# Side-chain requirements of a nanobody against an archaeal PqqD family protein

The nanobody covers a mostly helical surface of its target, a PqqD family protein from a Methanophagales archaeon. Nonpolar side chains on the helices form a patch bordered by polar groups and adjoining β-strands.

Target sequence: MAEVINKKGELAKNQDGTVVLVNEKEQAFQADEPIIAIWQMCDGTRTKEDISTIVIEQTSMTTEDAEKLVSDIIGKLKEVELVT

Starting nanobody sequence: QVQLQESGGGLVQAGGSLRLSCATSTHLSEGYSMAWFRQAPGKEREFVAVLALAFGLTDYANSVKNRFTISRDNAKNTVYLQMNSLKPEDTAVYYCAAGRIMYLAIEEEEYDNWGQGTQVTVSS

Modelled complex:
Amino acid sequence: MAEVINKKGELAKNQDGTVVLVNEKEQAFQADEPIIAIWQMCDGTRTKEDISTIVIEQTSMTTEDAEKLVSDIIGKLKEVELVT
Amino acid sequence: QVQLQESGGGLVQAGGSLRLSCATSTHLSEGYSMAWFRQAPGKEREFVAVLALAFGLTDYANSVKNRFTISRDNAKNTVYLQMNSLKPEDTAVYYCAAGRIMYLAIEEEEYDNWGQGTQVTVSS
């Protein structure tokens, strides 16, 4: 059974208005708004599969494309310590 | 420029319910979020609820969780705030806001379109 995903860090803005995600080591990462939305879905109640279902239901993406996108985003967020 | 019009405010006894409406002058696309803020007498305006249209995501201030529900009716270009189990502490002017934001934004500075506000008064 897949684990639920917990976001870490905070949303912040640079001086130029660019939105960034800041991990607990105070490292800042620029992210597009869809990536920020997916990060916010990681609220401790959803698995990667649950998030993919939301993307499939809320966009015109195929199941295959949505699952790959979500998996890639979650993997990157784990690499930069923005999710557990 | 999007124009917002709140309605549904009024006087209600503690424990009662009200539904606020926010009509938008045009259909808002998935690139928008709609939010409710409120300002009690002598206090700063504070976040109440947000609906990010792109993914249908919602969030709520802790003080209103499980009592308030934000929703929308696409056919009517209208966002609602259902307020149940009202308390005197909920007395405030309630403002509807819209911003071109795909994520859950809780800071008032992120919203560039605002309604005029509607008064909600909860008596003991």
């Amino acid at each position: 059974m897949a684990e639920v995903i917990n976001k870490k860090g905070e949303l912040a803005k640079n001086q130029d208005g660019t939105v960034v995600l800041v991990n607990e080591k105070e490292q800042a990462f620029q992210a597009d708004e869809p990536i920020i939305a997916i990060w916010q879905m990681c609220d401790g109640t959803r698995t990667k599969e649950d998030i993919s279902t939301i993307v499939i239901e809320q966009t015109s993406m195929t199941t295959e494309d949505a699952e790959k996108l979500v998996s890639d985003i979650i993997g990157k967020l784990k690499e930069v310590e923005l999710v557990t | 420029q999007v124009q917002l019009q709140e309605s549904g405010g009024g006087l209600v006894q503690a424990g009662g319910s009200l539904r606020l409406s926010c009509a938008t002058s045009t259909h808002l696309s998935e690139g928008y979020s709609m939010a409710w803020f409120r300002q009690a007498p002598g206090k700063e305006r504070e976040f109440v609820a947000v609906l990010a249209l792109a993914f249908g995501l919602t969030d709520y201030a802790n003080s209103v969780k499980n009592r308030f529900t934000i929703s929308r009716d696409n056919a009517k270009n209208t966002v609602y705030l259902q307020m149940n189990s009202l308390k005197p502490e909920d007395t405030a002017v309630y403002y509807c806001a819209a911003g071109r934001i795909m994520y859950l934004a809780i800071e008032e500075e992120e919203y560039d379109n605002w309604g005029q506000g509607t008064q909600v008064t909860v008596s003991s």

Residues are numbered sequentially along each chain, without an antibody numbering scheme. In the starting design, Phe55 and Leu57 of the binder's second complementarity-determining region (CDR2) rest on the patch around target Met41. Met102, Tyr103 and Leu104 of CDR3 follow the target helix that carries Glu33 and Gln40.

All structures here are generated by a model, and the effects on binding are predicted from those interfaces rather than measured. Each candidate is made from the running best, initially the starting design, and is compared with it.

## 1. F55L

Phe55 in CDR2 lies against target Ala37, Met41, Ile54 and Val55, all in helices. When leucine replaces it, predicted affinity falls, and the model gives no reliable pose. Leucine is also hydrophobic, but it probably cannot span the patch as the broad, flat ring does.

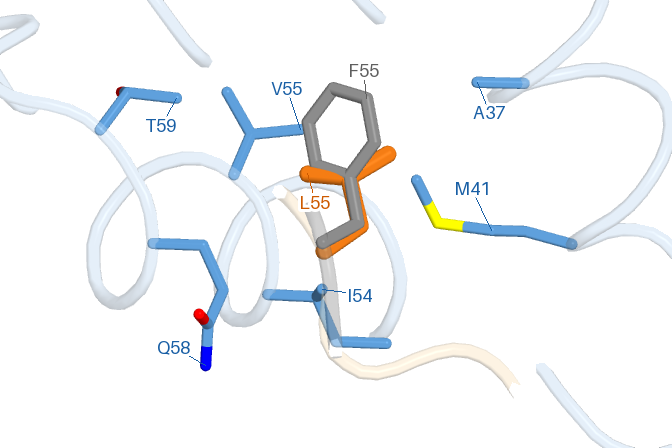
F55L is shown with the old side chain in gray, the new one in orange, and target Ala37, Met41, Ile54, Val55, Gln58 and Thr59 in blue. Each close-up shows one of several predicted models, with close polar atoms joined by dashes; the text goes by what most predictions agree on, which may be fewer bonds.

## 2. M102P

Met102 in CDR3 touches target Glu33 and Pro34, and its backbone forms a hydrogen bond with Glu33. Proline here is predicted to destabilize the complex. The binder's placement becomes uncertain, perhaps because proline restricts the loop and has no amide hydrogen to donate.

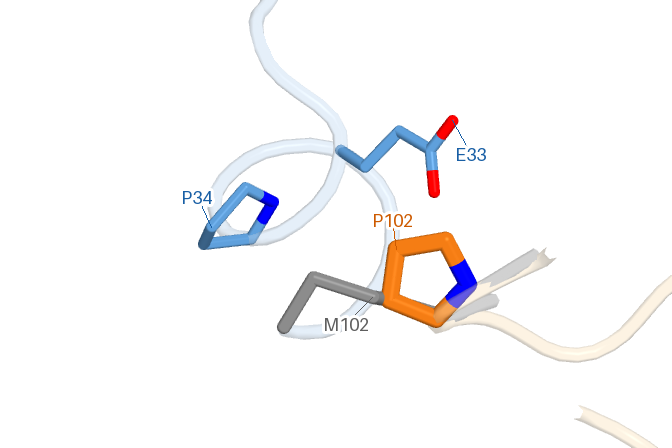
The M102P variant is laid onto the earlier pose, beside target Glu33 and Pro34.

## 3. M102H

Histidine replaces the same methionine against target Glu33 and Pro34. This candidate comes out behind in the prediction, without a well-defined binding mode. Since histidine keeps the backbone amide, the result suggests that methionine's slender, flexible side chain also matters.

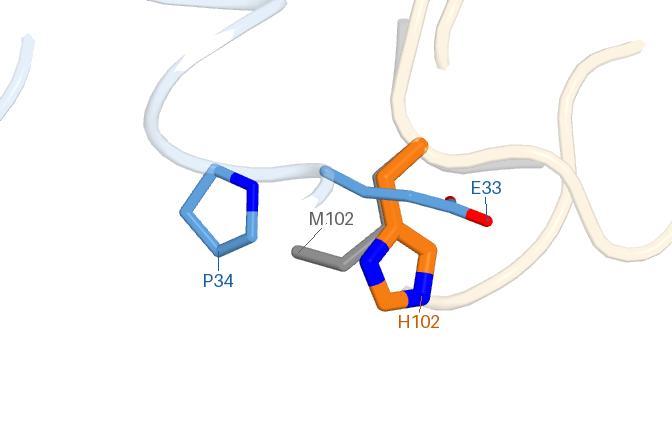
M102H is superimposed on the earlier pose, with target Glu33 and Pro34.

## 4. Y103Q

Tyr103 in CDR3 connects Leu11, on a target strand, with Glu33, Ile36 and Ala37 on the helix. With glutamine in its place, the nanobody is less likely to bind, by the model. No new contacts can be assigned with confidence, but a flexible polar amide is plausibly a poor substitute for a ring among these largely nonpolar neighbours.

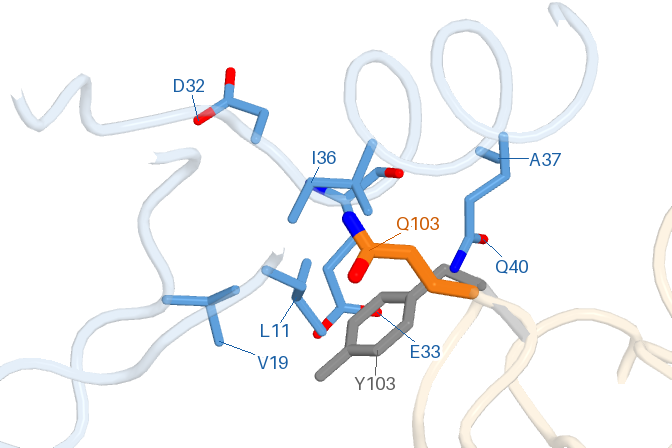
Y103Q is overlaid on the earlier pose, among target residues including Leu11, Glu33, Ile36 and Ala37.

## 5. Y103S

Serine at binder position 103 keeps a hydroxyl but removes the ring that meets target Leu11 and the helix. Predicted affinity falls, and the pose is unresolved. So short a side chain would probably leave the space between strand and helix unfilled. The starting design remains the running best.

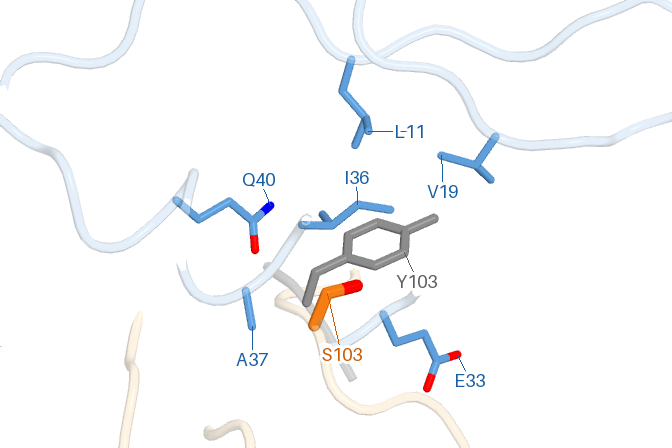
Y103S appears with target Leu11, Val19, Glu33, Ile36, Ala37 and Gln40.

## 6. E30R

Glu30 in CDR1 has no persistent contact with the target, and arginine lengthens the side chain while reversing its charge. Predicted affinity rises, so E30R enters the running best. Arg30 forms hydrogen bonds with both the backbone and the side chain of target Gln58, at the end of a helix. Its reach and donor groups likely suit the oxygen atoms exposed there, to which a charged glutamate cannot donate.

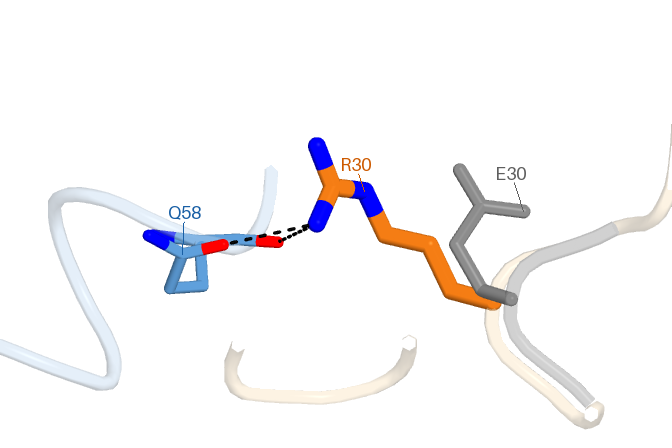
E30R is shown beside target Gln58.

## 7. L104G

In the running best, Leu104 of CDR3 engages target Gln40 through a backbone hydrogen bond. Mutation to glycine is predicted to destabilize the complex severely, and no dependable pose emerges. Glycine could in principle make the same bond, so the leucine side chain may help hold the loop in position for it.

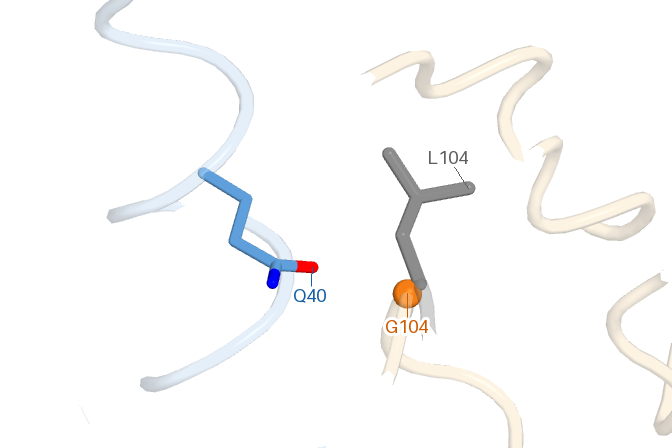
L104G is drawn next to target Gln40.

## 8. M102L

Leucine, similar in size and hydrophobicity, replaces binder Met102 at its contact with target Glu33 and Pro34. The candidate comes out far behind in the prediction and cannot be placed reliably. Together with proline and histidine, this points to a preference for an unbranched, adaptable chain, although no modelled contacts confirm that reading.

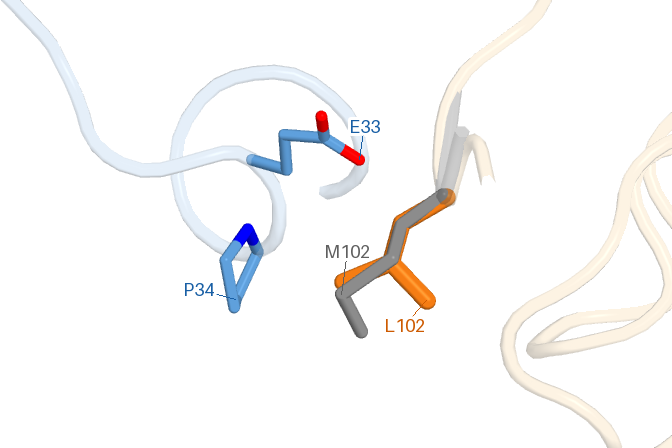
M102L appears alongside target Glu33 and Pro34.

## 9. L104Q

Binder Leu104, whose backbone bonds to target Gln40, becomes glutamine, a polar residue of comparable bulk. By the model, binding is less likely, and the geometry of the complex is uncertain. The penalty is smaller than for glycine, which suggests that bulk supplies part of what leucine offers and nonpolar character or shape the rest.

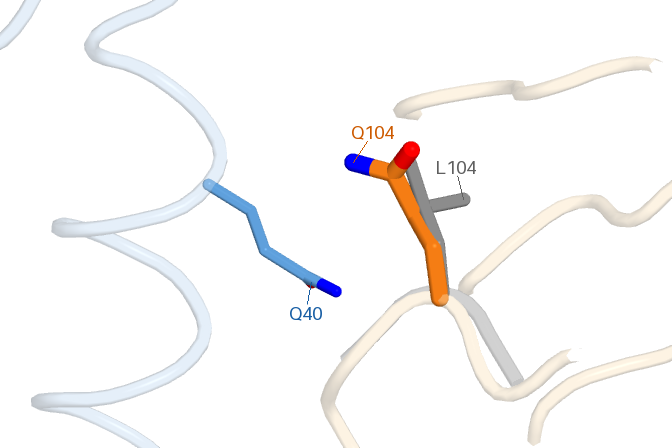
L104Q is shown with target Gln40.

## 10. E110Y

Glu110, further along CDR3, only grazes Lys13 on a target strand. Tyrosine at this position is predicted to stabilize the complex and is carried forward with E30R. Tyr110 lies against Lys13, as binder Glu109 now does, while Phe55 extends its contact to target Gln58. The ring probably makes use of the lysine's hydrocarbon stem, though the adjustments elsewhere may contribute.

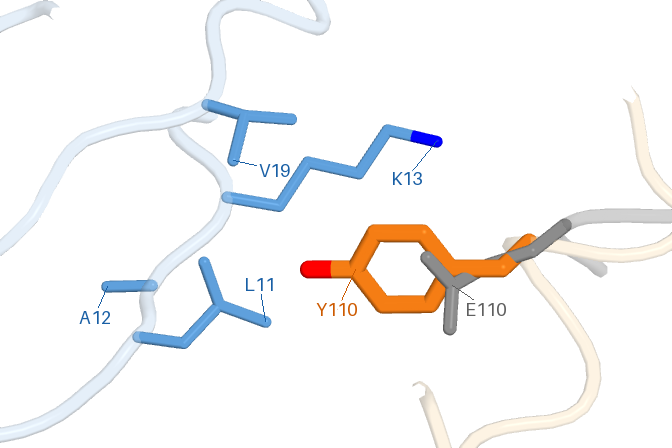
E110Y is drawn with target Leu11, Ala12, Lys13 and Val19.

## 11. R30Y

Binder Arg30, which here rests on target Gln58 and hydrogen-bonds to its backbone, is exchanged for tyrosine. Predicted affinity falls sharply. Tyr30 merely brushes Gln58, and the hydrogen bond is gone. A large side chain thus seems insufficient unless it can bring a donor to the end of the helix, and arginine is retained.

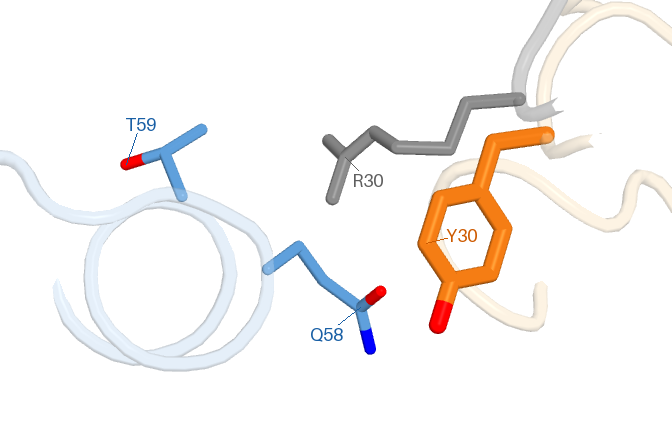
R30Y appears near target Gln58 and Thr59.

## 12. F55S

Binder Phe55 now covers target Ala37, Met41, Ile54, Val55 and Gln58. Reducing it to serine makes the nanobody much less likely to bind, by the model.

Of those partners Ser55 keeps only Met41, and it adds a backbone hydrogen bond to target Arg46. The wider interface shifts as well: binder Ala54 meets target Gln58, and binder Leu57 meets Gln40. At target Lys13, Glu109 trades packing for a salt bridge and Tyr110 loses contact. These new interactions apparently cannot repay the loss of buried hydrophobic surface.

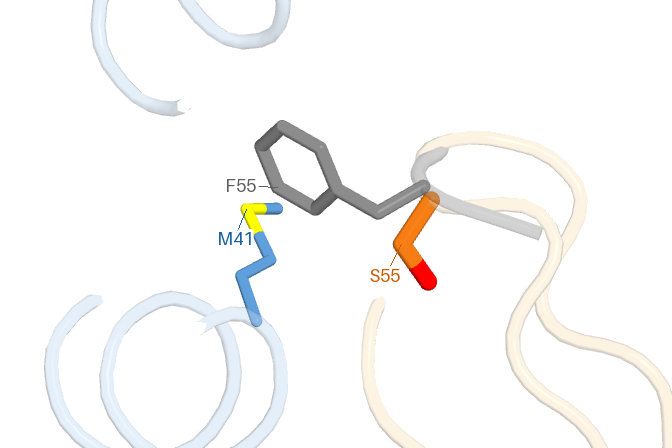
F55S is shown near target Met41, with the old binder laid onto the new pose.

## 13. L104Q

Glutamine replaces binder Leu104 again, now in the Tyr110 background, where the leucine both packs against target Gln40 and bonds to it through the backbone. The mutation is predicted to destabilize the complex greatly, leaving no trustworthy pose. The cost exceeds that in candidate 9, possibly because there is now packing to lose as well.

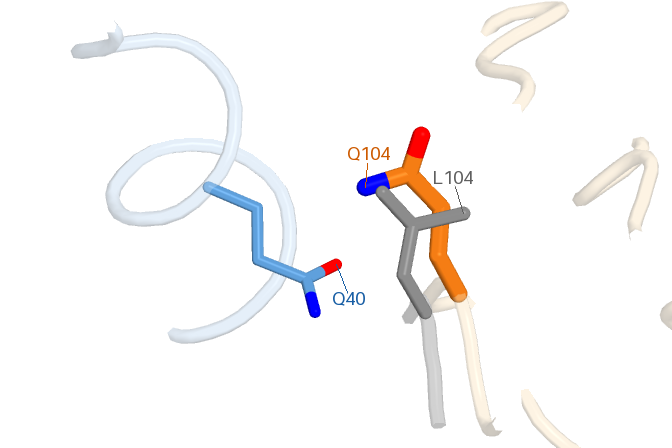
L104Q is viewed beside target Gln40.

## 14. F55W

Tryptophan enlarges the ring of binder Phe55, which sits among target Ala37, Met41, Ile54, Val55 and Gln58. In the prediction, this candidate comes out behind. Trp55 keeps Ala37, Met41 and Gln58 and reaches Thr59, but gives up Ile54 and Val55, while binder Met102 loses target Pro34. With leucine and serine also disfavoured, the patch appears matched to the size and shape of phenylalanine.

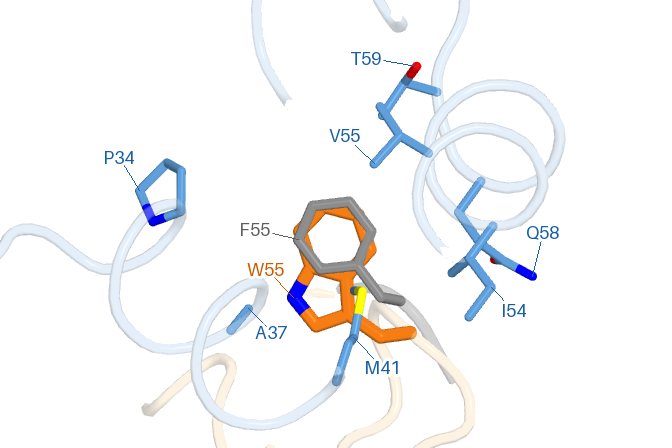
F55W is drawn among target Pro34, Ala37, Met41, Ile54, Val55, Gln58 and Thr59.

## 15. Y103L

Leucine offers an aliphatic alternative to binder Tyr103, which contacts target Leu11, Glu33, Ile36 and Ala37. Predicted affinity falls steeply, and the model settles on no clear arrangement. Glutamine, serine and leucine differ in polarity but all lack the ring, so tyrosine's length and flat shape are the likely requirements. The role of its hydroxyl is not isolated.

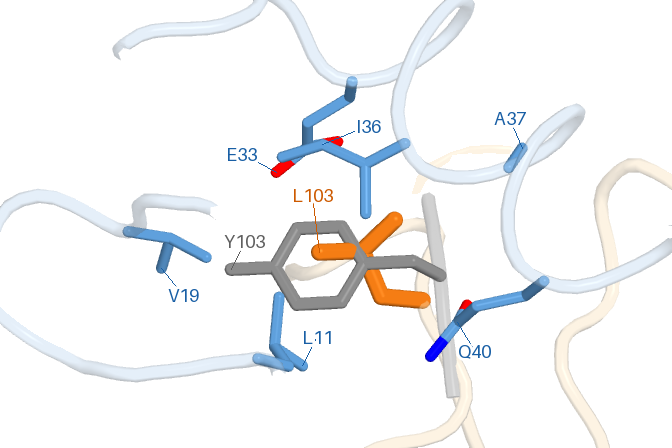
Y103L is shown with target Leu11, Val19, Glu33, Ile36, Ala37 and Gln40.

## 16. I101F

Ile101 in CDR3 makes only marginal contact with target Glu33. With phenylalanine here, the nanobody is more likely to bind, by the model, and I101F joins E30R and E110Y in the running best. Phe101 remains just as peripheral, although the backbone of binder Glu109 gains a hydrogen bond to target Lys13. The ring's own contacts do not explain the gain, which may arise through the conformation of CDR3.

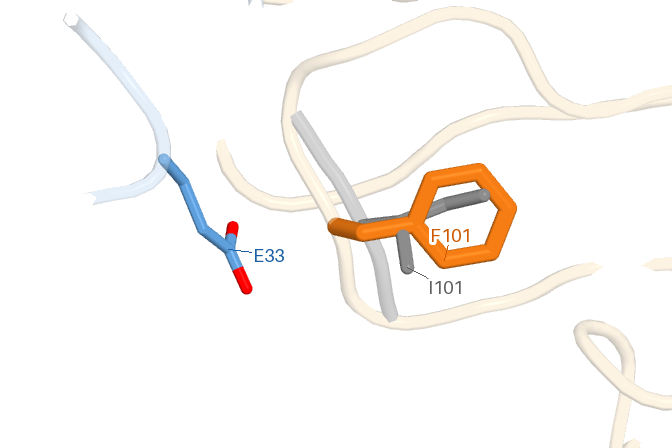
I101F appears beside target Glu33.

## 17. Y110D

Binder Tyr110, by now in contact with both Leu11 and Lys13 of the target, is changed to aspartate. Predicted affinity falls. Asp110 forms a salt bridge with Lys13, but Glu109 loses its backbone bond to that lysine and Phe55 loses target Gln58. Both acidic residues examined at position 110 trail tyrosine, suggesting that covering the strand is worth more than pairing with its charge.

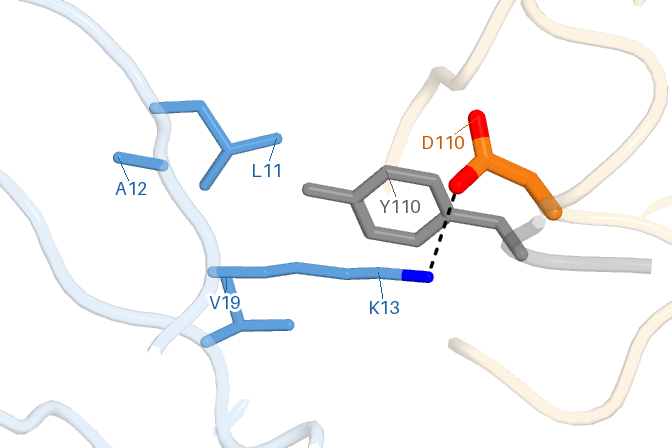
Y110D is drawn with target Leu11, Ala12, Lys13 and Val19.

## 18. E109G

Glycine removes the side chain of Glu109 in CDR3, whose backbone hydrogen-bonds to target Lys13. Predicted affinity is essentially unchanged, and the running best stands. Gly109 makes the same bond, which implies that the carboxylate contributes little.

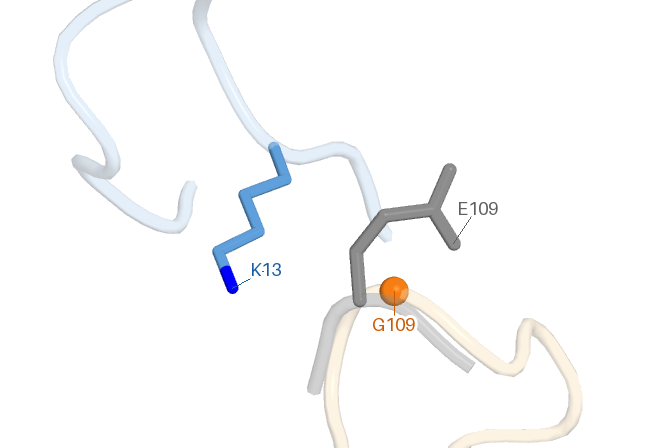
E109G is shown next to target Lys13.

## 19. E109Y

Tyrosine places a large ring at binder position 109, where glutamate meets target Lys13 through its backbone. The candidate comes out about level in the prediction and is not adopted. Tyr109 packs against Lys13 in place of the earlier bond, while Tyr110 gains a hydrogen bond to the lysine's backbone. These changes may roughly cancel.

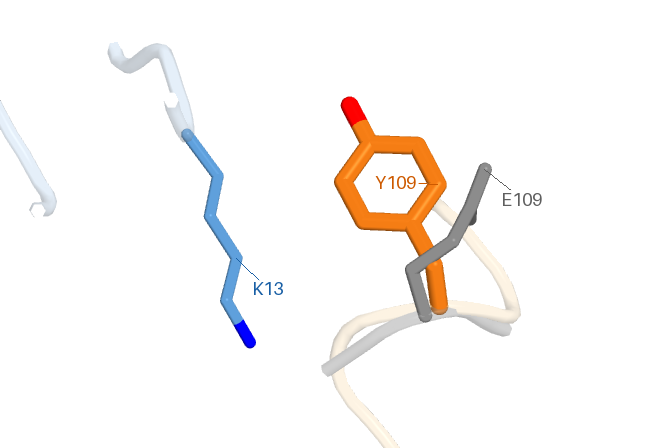
E109Y appears alongside target Lys13.

## The resulting design and the preferences of the target

The best design overall is E30R+I101F+E110Y, which comes out far ahead of the starting nanobody in the prediction and has a confidently modelled interface.

Final nanobody sequence: QVQLQESGGGLVQAGGSLRLSCATSTHLSRGYSMAWFRQAPGKEREFVAVLALAFGLTDYANSVKNRFTISRDNAKNTVYLQMNSLKPEDTAVYYCAAGRFMYLAIEEEYYDNWGQGTQVTVSS

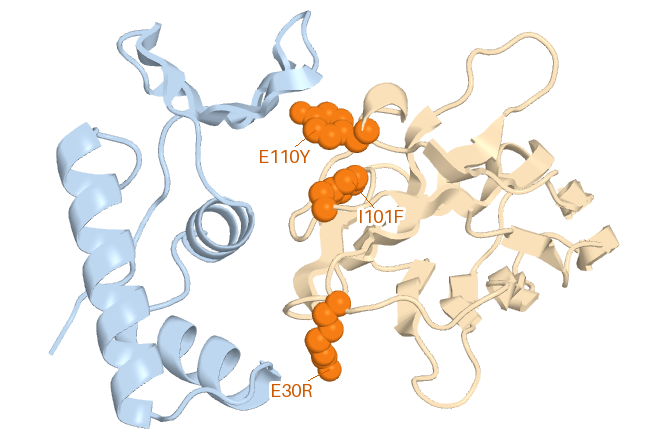
The whole final complex is shown with the target in pale blue, the binder in pale orange, and the side chains of E30R+I101F+E110Y as orange spheres.

At the centre of the interface, the predictions favour closely fitted, largely nonpolar side chains. The binder's Phe55 covers the helical patch of Ala37, Met41, Ile54 and Val55, with the unvaried Leu57 beside it on Met41. Tyr103 bridges strand and helix, while Met102 and Leu104 combine packing with backbone hydrogen bonds to target Glu33 and Gln40, respectively. Hydrophobicity alone appears insufficient, since leucine lowers predicted affinity at positions 55, 102 and 103.

Around this centre, the predictions favour a long hydrogen-bond donor, arginine, at binder position 30 facing target Gln58, and tyrosine at 110 over target Leu11 and Lys13. They also prefer phenylalanine to isoleucine at 101, perhaps for an indirect reason, whereas position 109 accepts glutamate, glycine or tyrosine. They argue against shrinking or enlarging Phe55, placing a cyclic or branched residue at 102, removing the ring at 103, making 104 small or polar, and giving up the aromatic contact at 110 for a salt bridge.